Engineer: The target is a pilus assembly protein from Alphaproteobacteria.

Target sequence: MHLRHLIKDRRGAAAVEFAFVAPVMIFMYYGLAELTQGMMADRRASHVASAIGDLVAQDTSINTTEMTDVFNVGKAIIAPFPTSGLSMRVSSIRKDAGGNLTVVWSKTSGSMTPITTIASVPANLIANNESVILSESSYIYNSTTKKALPNALTFTQKYYLKPRKTAQVTWSTS

Starting binder: YIQEPDEESRKNREMMLGKFETIEEILEERLERVKKSGGPGSEFTQAAIRALLEIVRENKKENFA

Predicted structure:
């Protein structure tokens, strides 16, 4: 029995086995990284919507300068993801004495447009003569490698927040 | 506050969960094969597979629990 021969065979077999497995593992690693980044983008977009809504809900009145600052907070939260895919919309929704929903004001950043009407809100959220802040984000995620996620994915989030200090957060033109 | 689900976003998250589960199944199968075959270097290969499995399982826990 040639011991050197046996040792070489075991090393050669192990090297071939690892070489066969390694490409699959590398491919899985890149796919996994791509998916993880996608989930991170989704979580950050959710944080954008909740954070900007909360900032508005804490105020009694808000103007253009303050809303721009709110949207800049949202852009900061999406980092390190590019801001070019981020859109935000914050709206004040009121239920009148007759139970009808109206949009009091609606402001946007990015590619969203203001809403002027609203069909419904979650049940029992707003009593008559009350209002809520509707905070929305939309993020378009594009994977760099496009192996596991070849197409852009849009993540949207909606948060309804009760004003914390007043019945309604008013829009100030001054 | 109340978060309202969006159908397109739900579909995208479910598709991503499916891909995580597929990766997990492949890695679990490969780990069992490497454990059966043994041999020089199999411990390193097993550790690498287990590291990837940990990442999959943490993502599932954090995002889909």
């Amino acid at each position: 029995m040639h011991l050197r021969h046996l040792i070489k065979d075991r090393r050669g077999a192990a090297a071939v086995e690892f070489a066969f497995v390694a490409p699959v593992m590398i491919f899985m690693y890149y796919g996994l990284a791509e998916l993880t980044q996608g989930m991170m983008a989704d979580r950050r977009a959710s944080h954008v919507a909740s954070a900007i809504g909360d900032l508005v809900a804490q105020d009694t009145s808000i103007n253009t300068t303050e809303m721009t600052d709110v949207f800049n907070v949202g852009k900061a939260i999406i980092a390190p993801f590019p801001t070019s895919g981020l859109s935000m919309r914050v709206s004040s929704i009121r239920k009148d004495a007759g139970g009808n929903l109206t949009v009091v004001w609606s402001k946007t950043s990015g590619s969203m447009t203001p809403i002027t009407t609203i069909a419904s809100v979650p049940a029992n959220l707003i009593a008559n003569n009350e209002s809520v802040i509707l905070s929305e984000s939309s993020y378009i995620y594009n994977s760099t490698t496009k192996k596991a996620l070849p197409n852009a994915l849009t993540f949207t989030q909606k948060y309804y927040l009760k004003p914390r200090k007043t019945a309604q957060v008013t829009w100030s033109t001054s | 506050y109340i978060q309202e689900p969006d159908e397109e976003s739900r579909k995208n998250r479910e598709m991503m969960l499916g891909k995580f589960e597929t990766i997990e199944e492949i890695l679990e199968e490969r780990l069992e094969r490497v454990k059966k075959s043994g041999g020089p270097g199999s411990e390193f290969t097993q550790a690498a597979i287990r590291a990837l499995l940990e990442i999959v399982r943490e993502n599932k826990k954090e995002n889909f629990a």

Analyst: All structures and binding effects here are computed predictions, not laboratory measurements.

Engineer: The first step edits the binder with E4F, N59F, N63G and F64Y. On the target, Glu4 hydrogen-bonds to Lys158 and Tyr160, Asn59 to Thr36 and Asn63 to Arg43, while Phe64 touches Met39. What happens to binding?

Analyst: Predicted binding is severely impaired, with no reliable pose. Removing several polar side chains together may be responsible.

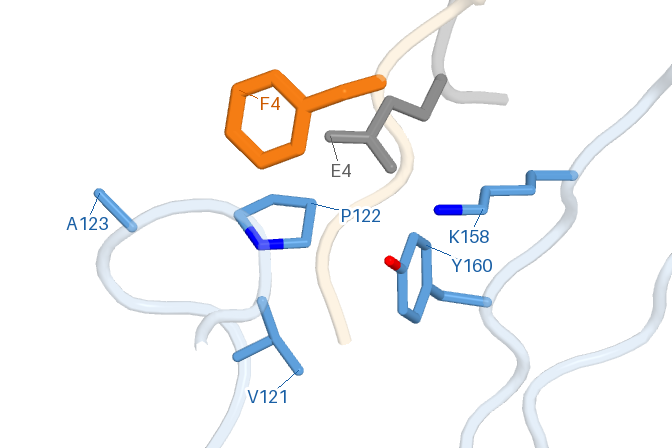
E4F overlaid on the baseline pose near target Lys158 and Tyr160, with the old side chain gray, the new orange and target residues blue. Throughout, dashed lines are the polar contacts of just the one model drawn; some don't hold up in repeat predictions, and the text doesn't count them.

Engineer: L52Y, V56L and F64L change contacts with target Tyr29, Leu32 and Met39, respectively. Gain, loss or neutral?

Analyst: A predicted loss. Tyr52 adds target Met25 and Leu56 keeps Leu32, but Leu64 leaves Met39 and the bond to Arg43 disappears. The binder's tail may be less well anchored.

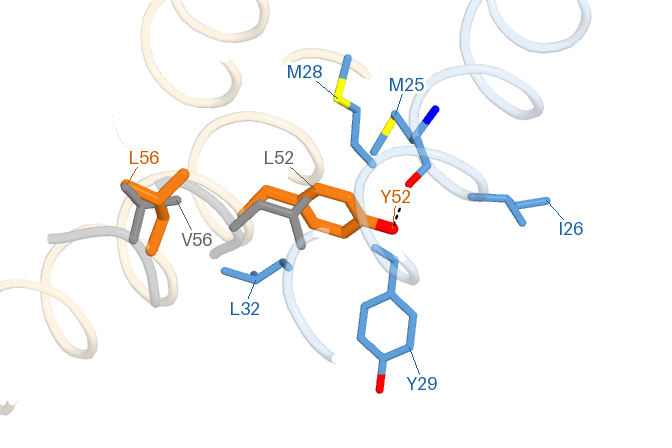
L52Y and V56L near target Met25, Tyr29 and Leu32.

Engineer: N12F, K19Y and R30L sit in the first helix. Asn12 and Lys19 bond to the target backbone at Thr154 and Ala148; Arg30 touches Val21. Is binding raised, lowered or preserved?

Analyst: Sharply lowered in the prediction, with no dependable placement. The aromatic rings may disrupt those backbone bonds.

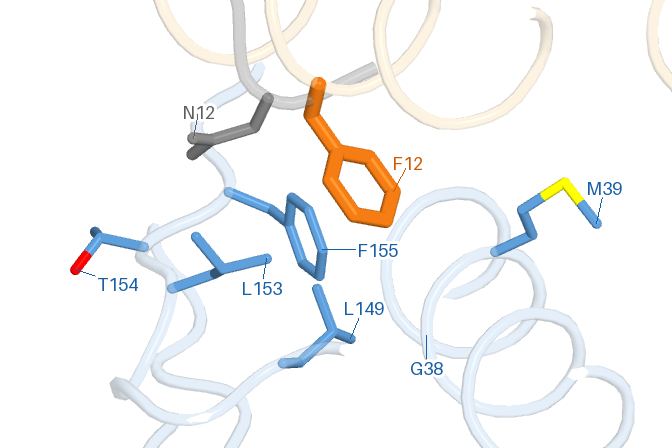
N12F near target Leu153, Thr154 and Phe155.

Engineer: Take I2P, T45Y, I55L and N63L. Ile2 pairs backbones with target Tyr160, Thr45 touches Val21, Ile55 touches Leu32, and Asn63 bonds to Arg43. Is the binder less sticky?

Analyst: Yes, as modelled. Tyr45 shifts to target Phe18, and the leucines pack on Leu32 and Met39, but the Tyr160 pairing and Asn63's bond vanish. Proline lacks an amide hydrogen, which may unsettle the binder's strand.

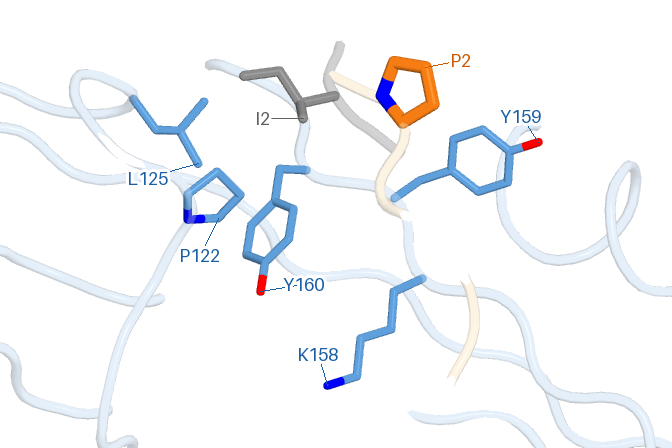
I2P near target Leu125, Tyr159 and Tyr160.

Engineer: What do S9T, F20P, F44R and L52A do? Ser9 bonds to target Thr156, Phe20 covers Leu32, Leu35 and Met39, Phe44 meets Phe18, and Leu52 meets Tyr29.

Analyst: They badly impair predicted binding, and the pose becomes uncertain. Proline probably distorts the first helix, while arginine and alanine give up hydrophobic packing.

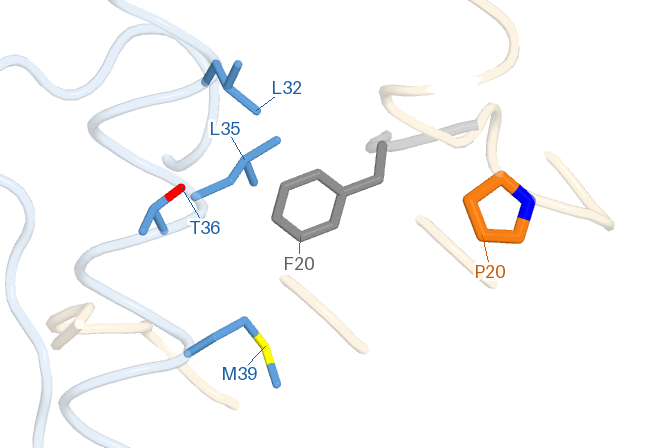
F20P overlaid on the baseline pose near target Leu32, Leu35 and Met39.

Engineer: How would you label E4V, F20L and I23V? Glu4's side chain bonds to target Tyr160, Phe20 spans that hydrophobic patch, and Ile23 touches Met28.

Analyst: A computed loss. Val4 keeps its backbone pairing but loses the Tyr160 bond, Leu20 misses Leu32, and Val23 retains Met28. Smaller side chains may cover the target helix less well.

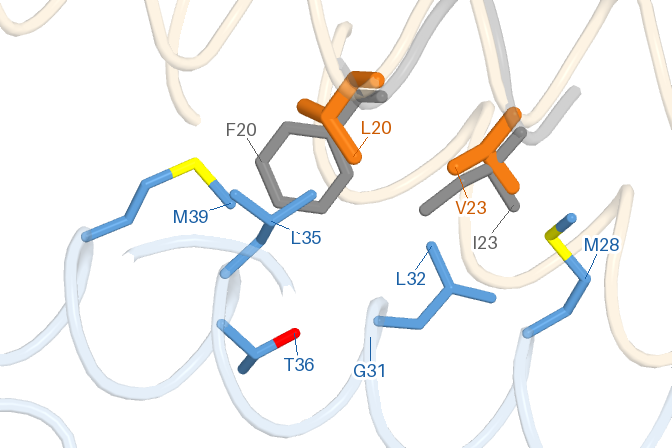
F20L and I23V near target Met28, Leu32 and Leu35.

Engineer: Now R30L alone, where arginine rests on target Val21. Which way does binding move?

Analyst: The prediction rises, making this the baseline. Leu30 packs on both Val21 and Val24, a greasy surface that probably prefers leucine to a charge. The third step's failure therefore likely involves N12F or K19Y.

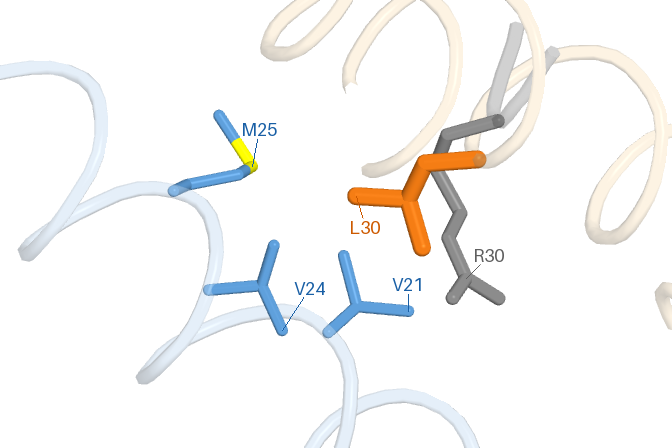
R30L near target Val21, Val24 and Met25.

Engineer: With I2P, Q3H and S37A, is it less sticky? Ile2 pairs with target Tyr160, Gln3 bonds to Gln157 and Tyr159, and Ser37 to Glu17.

Analyst: No, about equally sticky in the model, so the baseline stays. Ala37 only grazes Glu17. His3 takes over the Lys158 backbone pairing from binder Glu4, a shift that may accommodate the proline.

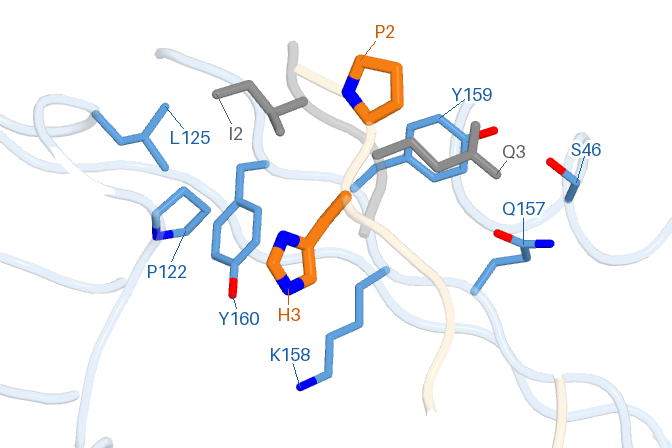
Q3H and I2P near target Lys158, Tyr159 and Tyr160.

Engineer: Explain the effect of Y1R, R13F, M15Q and L27I. Tyr1 touches target Tyr159 and Leu161, Arg13 forms a salt bridge with Asp42, Met15 touches Leu149 and Leu153, and Leu27 touches Met28.

Analyst: Predicted binding is greatly impaired, with no trustworthy arrangement. Losing the salt bridge and putting polar groups against hydrophobic patches are both plausible causes.

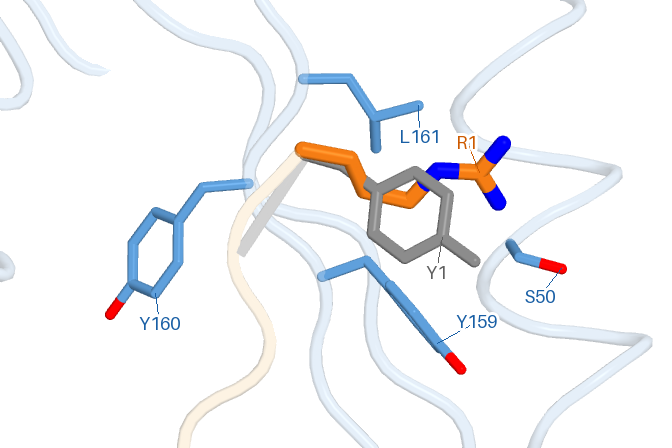
Y1R near target Tyr159 and Leu161.

Engineer: D6S and S9T replace residues bonding to target Thr156, and N59L replaces one bonding to Thr36 beside Leu32. Gain, loss or neutral?

Analyst: A predicted gain, and all three enter the baseline. Ser6 pairs backbones with Thr156, Thr9 keeps a bond there and packs on Phe155, and Leu59 retains only Leu32. A longer strand pairing may help, though no edit is isolated.

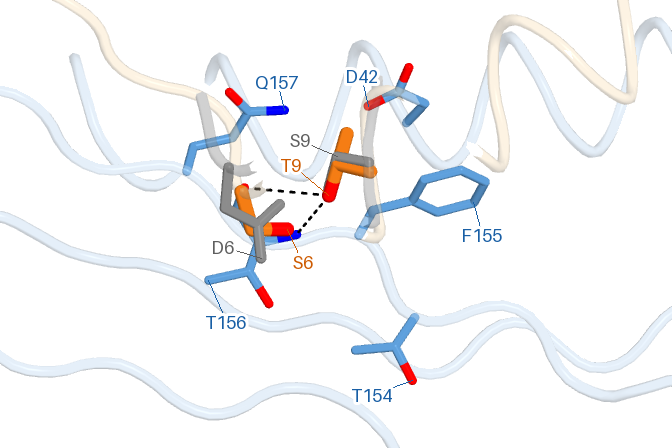
S9T and D6S near target Phe155 and Thr156.

Engineer: Do E8T, T45W and F64V raise, lower or preserve binding? Glu8 skims target Thr154, Thr45 touches Phe18 and Val21, and Phe64 touches Met39.

Analyst: They lower it in the model. Thr8 stays peripheral and Trp45 adds target Ala22 and Met25, but binder Phe44, Ala48 and Val64 lose contacts. Tryptophan may crowd its neighbours, or the missing phenylalanine may matter.

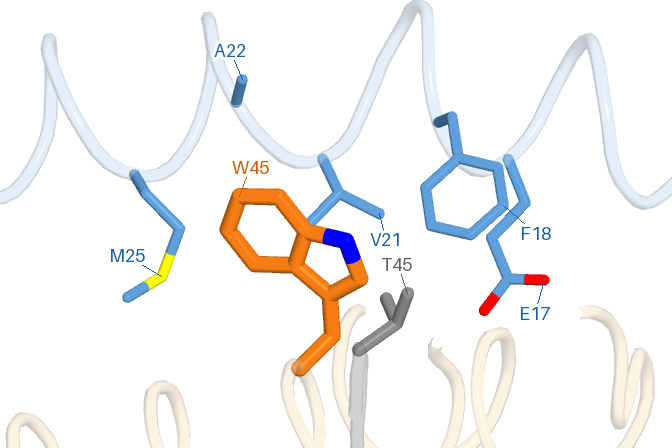
T45W near target Phe18, Val21, Ala22 and Met25.

Engineer: Ser37 now only brushes target Glu17. Does S37A alone reduce stickiness?

Analyst: No, predicted stickiness is about equal, and serine stays. Alanine is just as marginal, suggesting the hydroxyl contributes little.

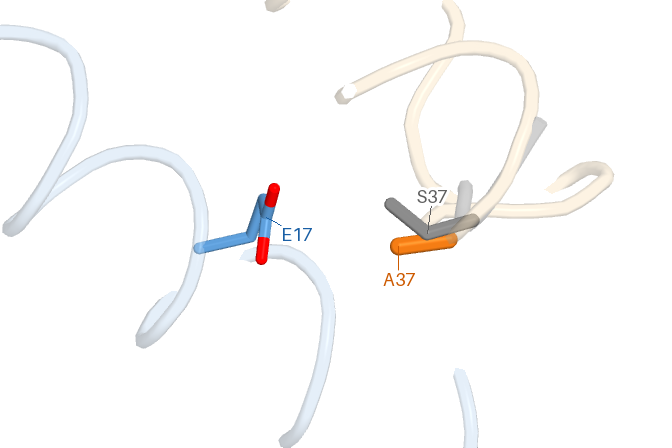
S37A beside target Glu17.

Engineer: What about P5H, I23V and P40A? Pro5 lies lightly against target Thr156 and Gln157, Ile23 covers Met28, Gly31 and Leu32, and Pro40 touches Arg10.

Analyst: They impair modelled binding. His5 bonds to Gln157, but binder Ser6 loses its backbone pairing, Val23 misses Gly31 and Ala40 disengages. Those losses may outweigh the new bond.

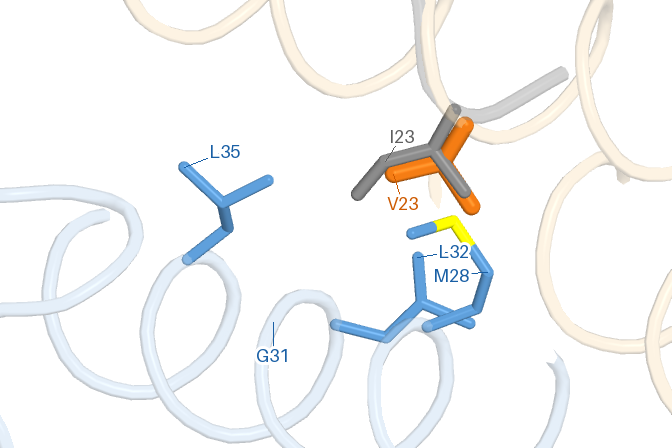
I23V near target Met28, Gly31 and Leu32.

Engineer: Label Q3H, M16I, E29D and A65P. Gln3 bonds to target Ser46 and Gln157, and Met16 contacts Leu35, Gly38, Met39, Leu149 and Phe155. Glu29 and Ala65 have no stable contacts.

Analyst: A computed gain, so all four join the baseline. His3 bonds to Gln157 and packs on Tyr159, while Ile16 sits on Leu35, Met39 and Leu153. Asp29 and Pro65 remain off the interface. The more rigid isoleucine may fit better, but credit is unresolved.

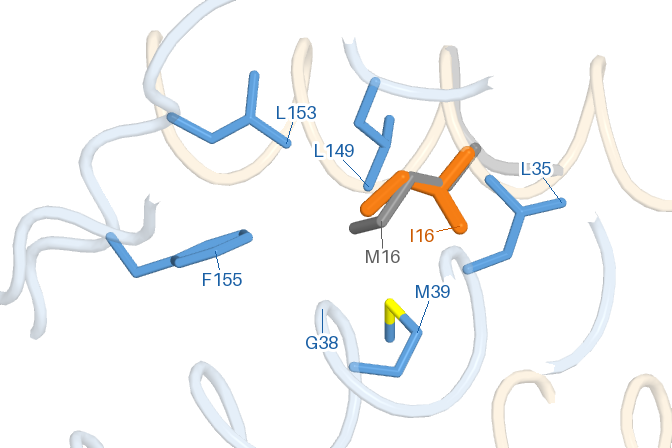
M16I near target Leu35, Met39 and Leu153.

Engineer: Consider E4Q, K19Y and F64I. Glu4 touches target Lys158 and Tyr160, Lys19 bonds to Ala148's backbone, and Phe64 rests on Met39. Is binding raised, lowered or preserved?

Analyst: Greatly lowered, by prediction. Gln4 keeps only its backbone pairing, Tyr19 adds Leu149 but drops the Ala148 bond, and Ile64 leaves Met39. The extra packing apparently cannot replace those anchors.

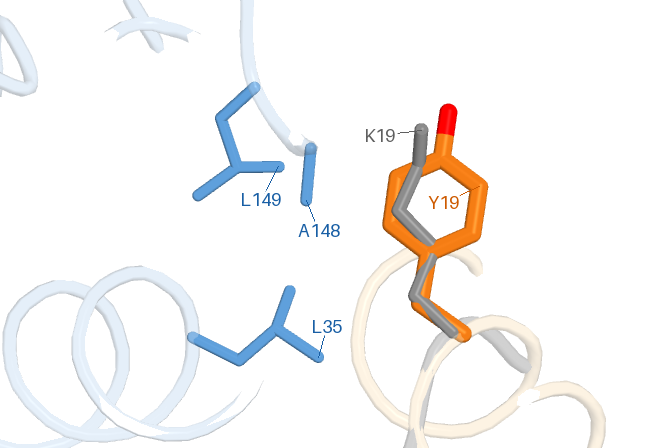
K19Y near target Leu35, Ala148 and Leu149.

Engineer: Thr45 touches target Val21. Is T45Y alone less sticky?

Analyst: No, predicted to be about the same, so threonine stays. Tyrosine adds target Phe18, suggesting this site has room for a ring without rewarding it.

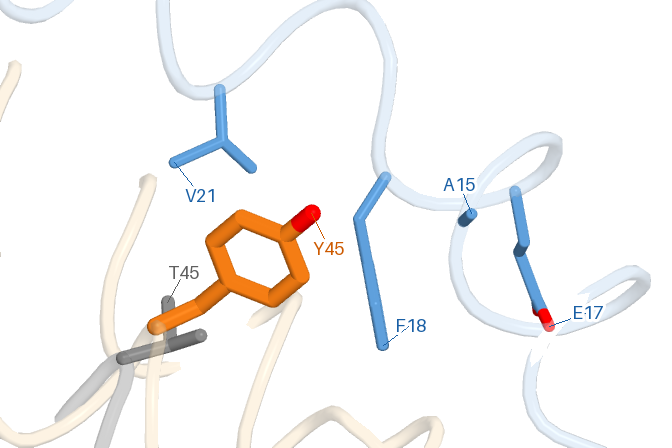
T45Y near target Phe18 and Val21.

Engineer: What does I16L do, given that Ile16 packs on target Leu35, Met39 and Leu153?

Analyst: It impairs predicted binding. Leucine keeps those partners and adds Leu149 and Phe155, so the contacts don't explain the loss. Isoleucine's shape may simply fit better.

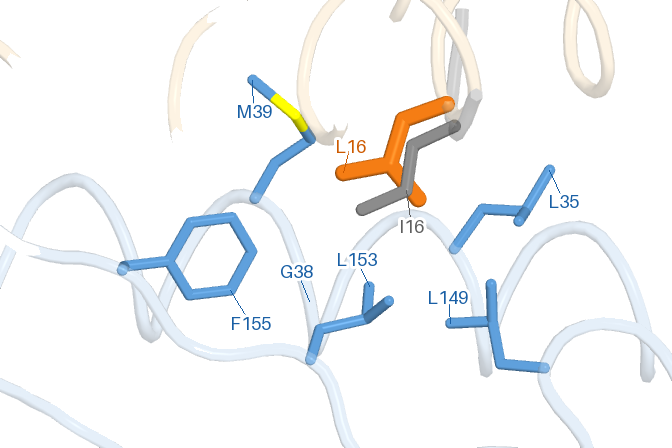
I16L near target Leu35, Met39, Leu149, Leu153 and Phe155.

Engineer: Which design is best overall?

Analyst: The baseline carrying Q3H, D6S, S9T, M16I, E29D, R30L, N59L and A65P. It has a confident modelled interface and far better predicted binding than the start.

Final binder: YIHEPSEETRKNREMILGKFETIEEILEDLLERVKKSGGPGSEFTQAAIRALLEIVRELKKENFP

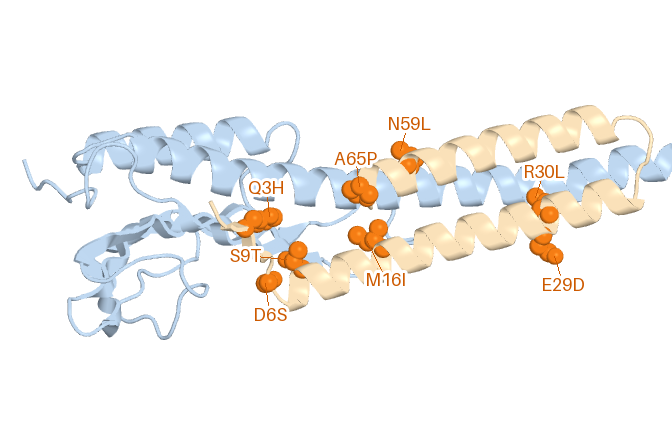
The final complex, target pale blue and binder pale orange, with side chains that differ from the start as orange spheres.

Engineer: What does this target want from a binder?

Analyst: The predictions favor backbone pairing with target Thr156, Lys158 and Tyr160, plus hydrophobic cover along the target helix from Val21 to Met39. Single edits support binder Leu30 over arginine and Ile16 over leucine, while positions 37 and 45 tolerate alanine and tyrosine, respectively.

Grouped edits suggest, less firmly, small hydroxyl side chains at binder positions 6 and 9, and keeping Phe20, Ile23 and Phe64 for packing. They also favor retaining the binder's polar anchors: Asn12 and Lys19 to the target backbone, Arg13 to Asp42, and Asn63 to Arg43. The predictions disfavor variants that swap those anchors for aromatics or put proline in the first helix, and extra contacts alone do not ensure improvement.